Q: The target is a DUF1667 domain-containing protein from Lentisphaerota.

Target sequence: MKKALVCISCPMGCCLEAEISEQGEFLGLSGNHCARGAAYARQECLSPTRMVTALLPVPGIVTPLSVRTDKPLPKAQIFPCLEYLKTVKPSLPVRIGDIIVPDILNSGVNIIATRNLPSD

Starting minibinder: NEIEEMLEELQEMYANHAELMEDEDFEMYKPFIEDQIEIILQQLEVLLRRAKDPKTRRRLRKLRKKFREMREKIRQ

Predicted complex (target, then binder):
Amino acid sequence: MKKALVCISCPMGCCLEAEISEQGEFLGLSGNHCARGAAYARQECLSPTRMVTALLPVPGIVTPLSVRTDKPLPKAQIFPCLEYLKTVKPSLPVRIGDIIVPDILNSGVNIIATRNLPSD
Amino acid sequence: NEIEEMLEELQEMYANHAELMEDEDFEMYKPFIEDQIEIILQQLEVLLRRAKDPKTRRRLRKLRKKFREMREKIRQ
Repeated sequence: MKKALVCISCPMGCCLEAEISEQGEFLGLSGNHCARGAAYARQECLSPTRMVTALLPVPGIVTPLSVRTDKPLPKAQIFPCLEYLKTVKPSLPVRIGDIIVPDILNSGVNIIATRNLPSD
Repeated sequence: NEIEEMLEELQEMYANHAELMEDEDFEMYKPFIEDQIEIILQQLEVLLRRAKDPKTRRRLRKLRKKFREMREKIRQ
């Protein structure tokens, strides 16, 4: 199958087209102007992403805070994200959509609240 | 209502955690999933003490069973 990408590895912003086998193998690439574009396309095509959800204990209350990533997180960052979340202690009040952890681990992904938790 | 909203959130979390268990890197995620399951099961017990509607209570018990099964799979 074919996948269209825009290279972000350099200021040229090349429009790339990658070909991937049914088994998920990277078969080829067109449109790149340099090796960095080819490496970028390969990583993007073969690096799955996943949403992450979790319950975070909130000190002093019984109800935990539910959170999620605001967009899929690259697979390589999932484990570090999970480890980081163990250390997060949210402050009340919290509203749906509040950013609990901005730009977690420099991923460009935020951890947001999916429920309201009032302070009182 | 609030209990049903929490039930739906926990069902989504079940699906998300089940996906991580199928991942080739599951061993790396295992401690997180174990901790999450314990928090979720505690929350399910709180919800079961509060829920009055028989249909909601059945859904909560079914989800509790699914998380208990997930916990047992991880402990193996």

A: All structures and outcomes here come from computational prediction, so real binding may differ.

Q: The first step is E5Q/D23I. Binder E5, in helix 1, grazes target R115, while D23, in the following loop, forms salt bridges with target R50 and K75. What happens?

A: Predicted affinity is lower. Q5 brushes target I96, and I23 rests against K75 with neither salt bridge. Losing the charge between two basic residues is a likely cause, though E5Q may contribute.

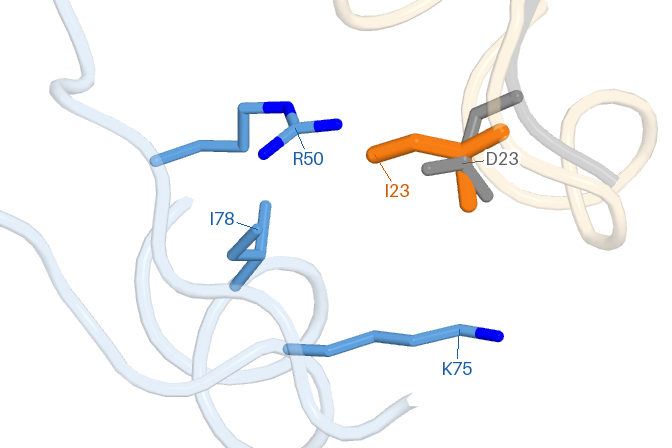
D23I with target R50, K75 and I78; close-ups show the old side chain in gray, the new in orange and target residues in blue. Only one of the repeated predictions is pictured each time, with dashes for its possible hydrogen bonds; the text goes by what most predictions agree on, which may be fewer bonds.

Q: What about D23W alone, replacing that same bridging aspartate?

A: It is a poorer predicted binder. Tryptophan lies against target R50, K75 and I78, but both salt bridges go, as do binder E24's bridge to K75 and some of binder N16's contacts with target T53. Bulk apparently cannot replace charge here.

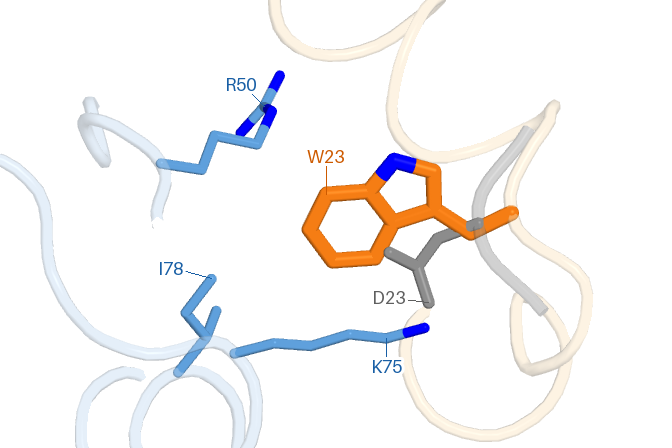
D23W with target R50, K75 and I78.

Q: Binder F32, in helix 2, sits against target A54 and L82. How does F32W fare?

A: It is predicted to be tolerated, with no clear gain, so the starting design remains the incumbent. Tryptophan keeps both contacts and also reaches target K86, suggesting room for a larger aromatic ring.

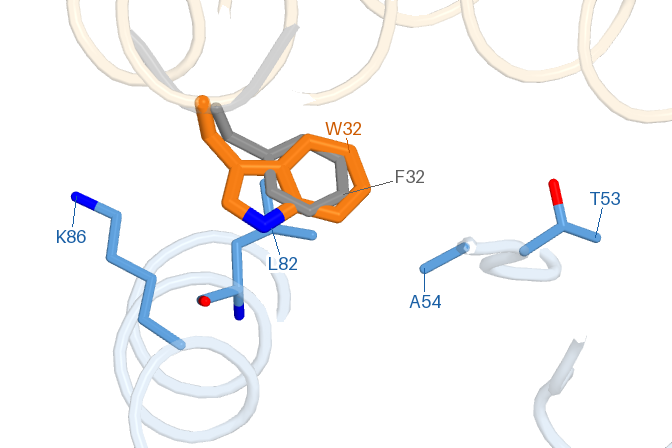
F32W with target T53, A54, L82 and K86, the old binder laid onto the new pose.

Q: Next is M6T/Q43V. M6, in helix 1, lies against target R115, and Q43, in helix 2, against target P64.

A: The pair is predicted to diminish binding sharply. V43 still meets P64, but T6 hardly reaches R115. Both new residues are shorter and β-branched, which may cost reach and helix stability; their effects cannot be separated.

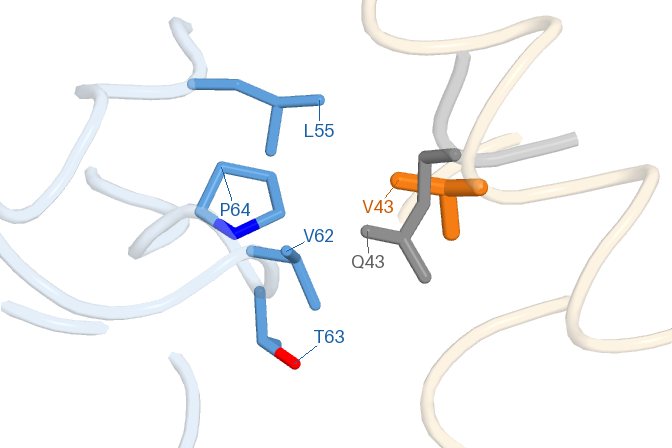
Q43V with target L55, V62, T63 and P64.

Q: And F32I/Q36M? F32 contacts target A54 and L82; Q36, one turn along, touches A54 and hydrogen-bonds to the backbone of target L55.

A: This is predicted to be very damaging, and the binder cannot be placed reliably enough to read new contacts. Methionine cannot replace the amide's hydrogen bonding and isoleucine lacks the ring, so either could be responsible.

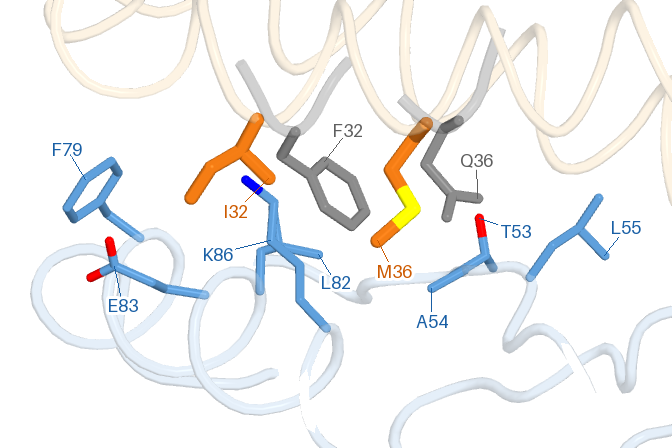
F32I/Q36M with target A54, L55, L82 and nearby residues.

Q: Now L20F/M28L. L20, in helix 1, only skims target R50 and I78, while M28, in helix 2, leans on target F79.

A: This is a better predicted binder and becomes the incumbent. F20 settles against R50 and I78, L28 keeps the F79 contact, and binder H17 gains a hydrogen bond to the backbone of target T53. The ring plausibly fills space that leucine left open, although M28L may share the credit.

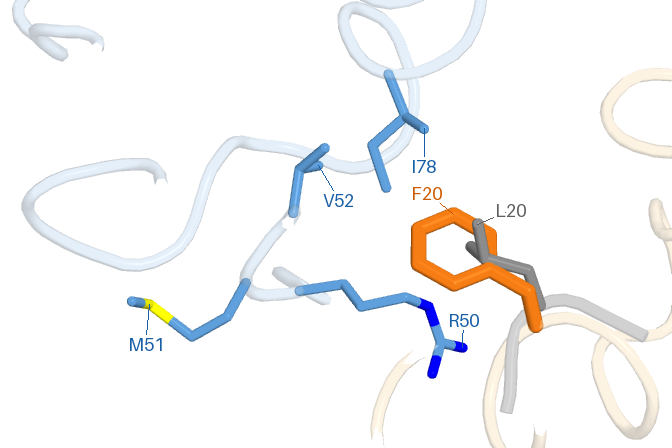
L20F with target R50, M51, V52 and I78.

Q: What does Q36K do, at the glutamine that touches target A54 and bonds to the L55 backbone?

A: Predicted affinity is far lower, and no trustworthy binding arrangement emerges. This single mutation points to Q36 as important. A neutral amide probably suits the strand's backbone better than a charge that would be partly buried.

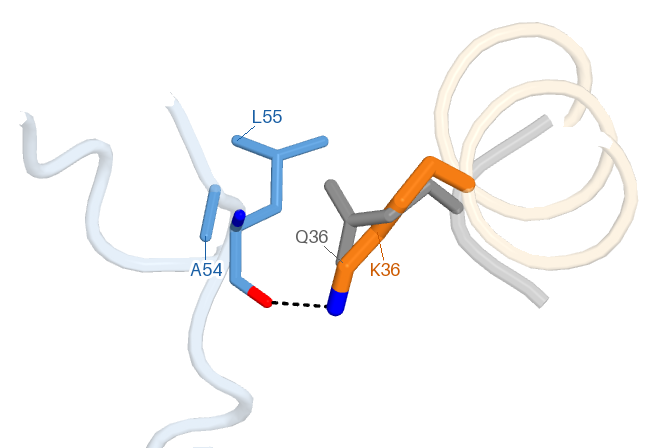
Q36K with target A54 and L55.

Q: Binder Y29, in helix 2, nestles against target I78, F79 and L82. What about Y29H?

A: It is predicted to be very harmful. Histidine retains only I78. Binder F20 and Q36 pick up contacts with target V52 and L55, but H17's hydrogen bond and binder E19's salt bridge to target R50 disappear. A smaller, more polar ring seems to cover this hydrophobic helix face poorly.

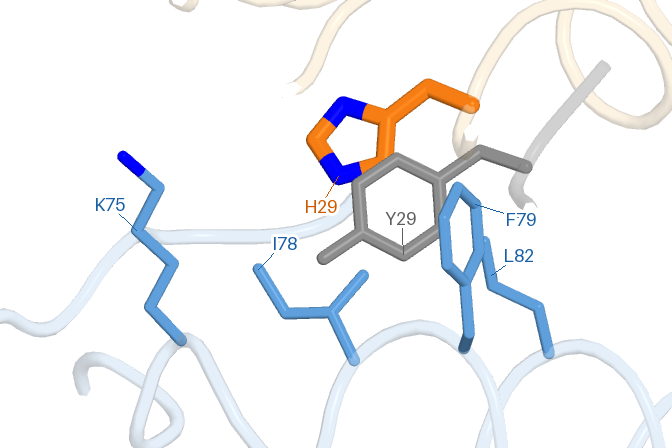
Y29H with target K75, I78, F79 and L82.

Q: Then D23E/F32V, where D23 bridges target R50 and K75, and F32 meets A54 and L82?

A: The result is a much poorer predicted binder. E23 bridges only K75, and V32 touches only L82. Binder D35 gains a salt bridge to target K86, but Y29 loses L82 and H17 its hydrogen bond. Valine may underfill the site, or glutamate may be too long to hold both partners.

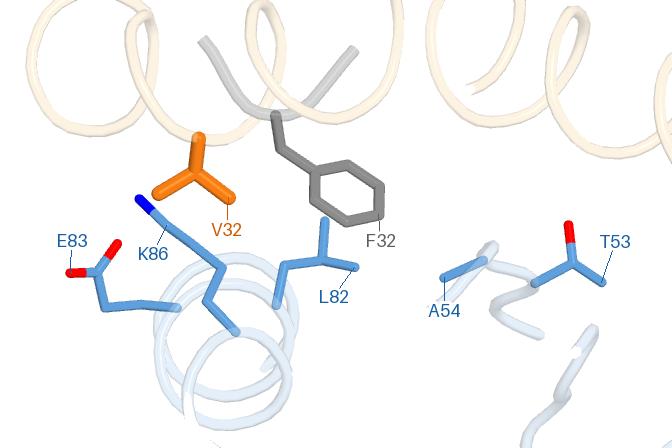
F32V with target T53, A54, L82, E83 and K86.

Q: In L10K/I39V, L10 of helix 1 lightly touches target L55, and I39 of helix 2 contacts target L55, P57 and P64. What is the effect?

A: Predicted affinity falls steeply, and the binder's position is too uncertain to assign contacts. Putting a charge near L55 while trimming a hydrophobic side chain may disrupt that patch or the binder's own core.

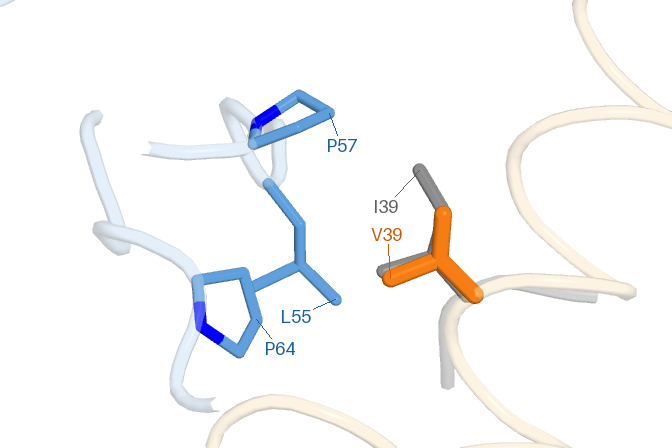
I39V with target L55, P57 and P64.

Q: E8G/H17F changes helix 1. E8 has no lasting contact with the target, and H17 hydrogen-bonds to the backbone of target T53.

A: The pair is predicted to be advantageous and is carried forward. G8 makes no regular contact and F17 merely brushes T53. Binder E9 also loses its hydrogen bond to target S66, and I39 its contact with P57. The contacts do not explain the gain.

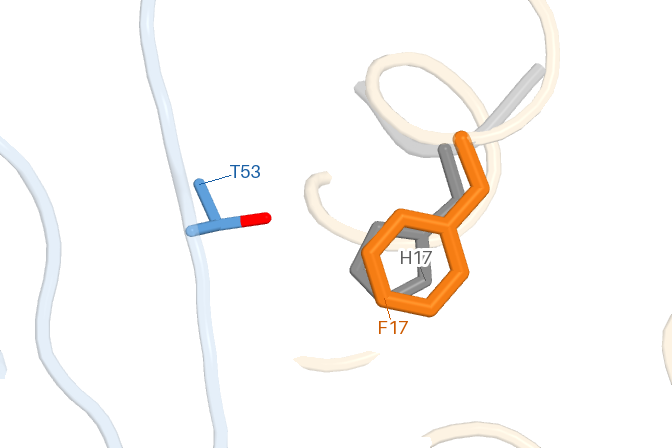
H17F with target T53, the old binder laid onto the new pose.

Q: What about D23G/Y29H? In the incumbent, D23 bridges target R50 and K75, and Y29 covers I78, F79 and L82.

A: Together they are predicted to diminish binding greatly. G23 loses hold of the target, H29 keeps only F79, and N16 loses its hydrogen bonds to the backbone of target M51 and T53. New salt bridges, from binder E9 to target R115 and from D35 to K86, do not compensate. Y29H could account for much of this, given its earlier result alone.

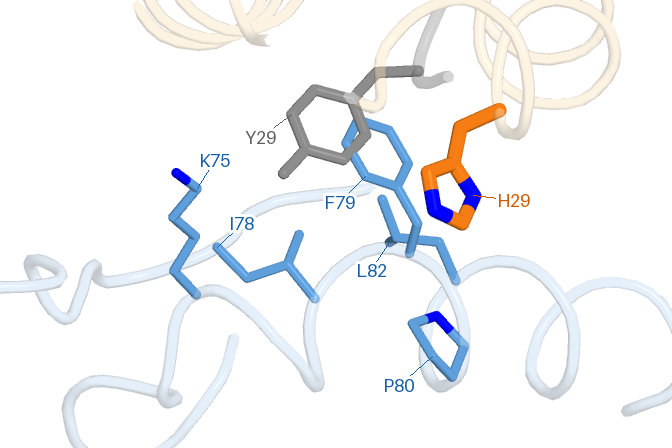
Y29H with target K75, I78, F79, P80 and L82.

Q: Binder E22, late in helix 1, makes no consistent target contact. How does E22D fare?

A: Predicted affinity is lower. D22 makes none either, so the contacts offer no explanation. Aspartate is less favorable in helices, which might unsettle the approach to the acidic loop.

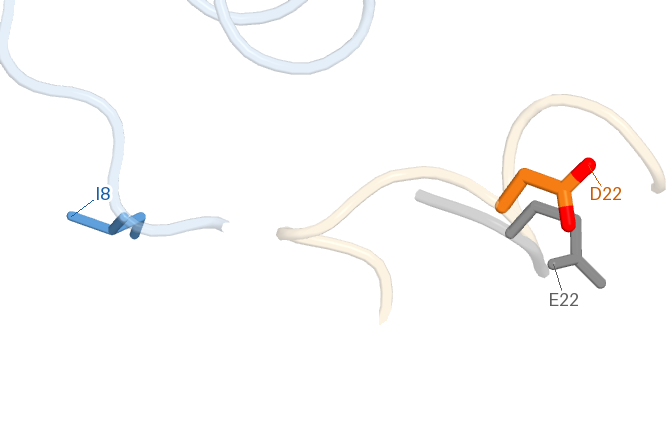
E22D with target I8.

Q: And E9N? E9, in helix 1, now touches target T114 and hydrogen-bonds to it.

A: It is predicted to boost binding, giving a new incumbent. N9 hydrogen-bonds to target S66 and to both the side chain and backbone of T114. The short amide can donate as well as accept hydrogen bonds, which probably suits this polar site.

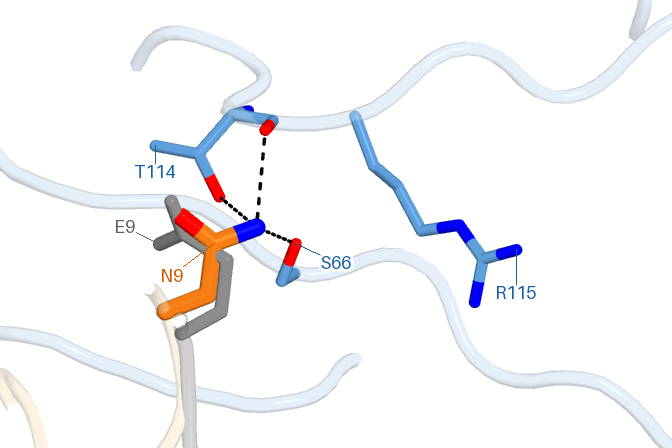
E9N with target S66, T114 and R115.

Q: L44I/T56I alters helices 2 and 3, where neither residue regularly meets the target.

A: The pair is predicted to be harmless but no improvement, and the incumbent stays. Both isoleucines remain away from the interface, which likely explains the unchanged outcome.

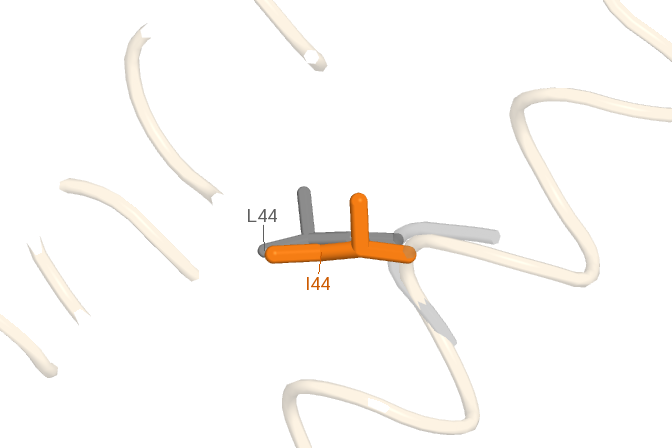
L44I, with no target residue near enough to be drawn.

Q: What about E19D/D25G? E19, in helix 1, forms a salt bridge with target R50, and loop residue D25 forms one with target K75.

A: This is predicted to be harmful. D19 scarcely reaches R50 and G25 no longer engages the target. F20 gains contact with V52 and D23 moves against K75, but the two lost bridges probably matter more.

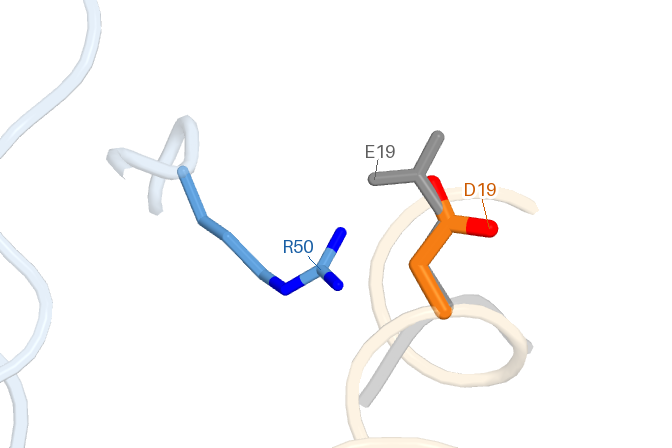
E19D with target R50.

Q: In L28K/F32L, L28 rests on target F79 and F32 on target L82. What follows?

A: It is a far poorer predicted binder. K28 still meets F79, and L32 touches target F79, L82, E83 and K86, but D25 loses K75 and Y29 loses L82. A lysine so near K75 may disturb the loop, or the missing ring may matter, despite leucine's wider contacts.

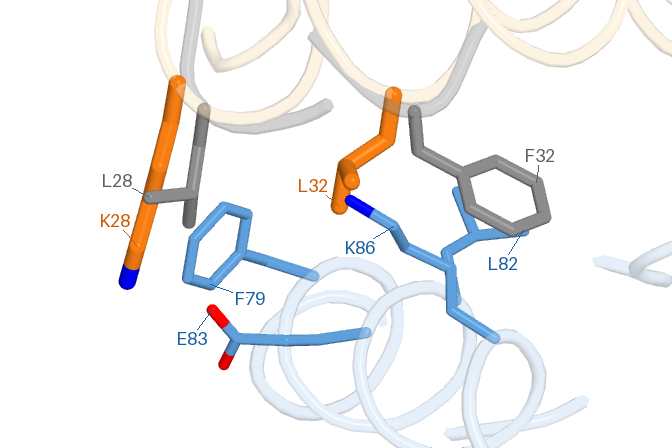
L28K/F32L with target F79, L82, E83 and K86, the old binder laid onto the new pose.

Q: Which design comes out best?

A: The one carrying E8G/E9N/H17F/L20F/M28L. Its predicted affinity is far higher than the starting design's, and its interface is modelled with confidence.

Final sequence: NEIEEMLGNLQEMYANFAEFMEDEDFELYKPFIEDQIEIILQQLEVLLRRAKDPKTRRRLRKLRKKFREMREKIRQ

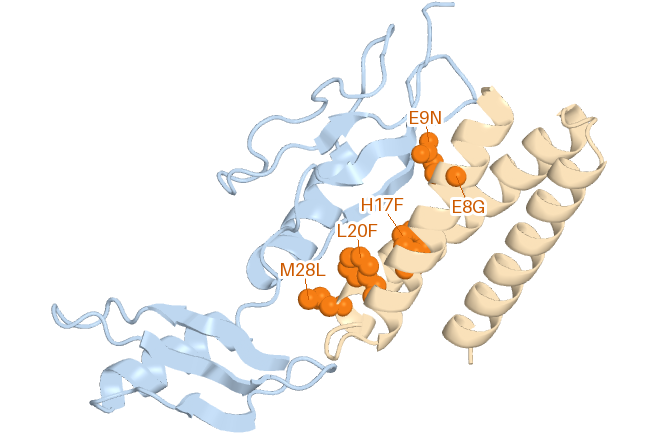
The final complex, with the target in pale blue, the binder in pale orange and side chains that differ from the start as orange spheres.

Q: What does this target want from a binder?

A: The predictions favor neutral amides at its polar sites: binder N9 at target S66 and T114, N16 at the backbone of M51 and T53, and Q36 at the L55 backbone. N16 is never mutated, so its role is inferred from contacts.

They also favor broad hydrophobic coverage. Binder F20, L28, Y29 and F32 cover the target helix bearing I78, F79 and L82, with tryptophan tolerated at 32. Binder M13, I39 and I40 gather around target L55, and Q43 meets P64. Acidic residues serve the basic rim: binder E19, D23, E24 and D25 pair with target R50 and K75, while E2, E5 and M6 meet R115.

The predictions argue against removing the charge at 23, histidine at 29, lysine at 36 and aspartate at 22. Aliphatic residues at 32, lysines at 10 or 28, and shorter side chains at 6, 19, 25, 39 or 43 also look risky, though those appear only alongside other mutations.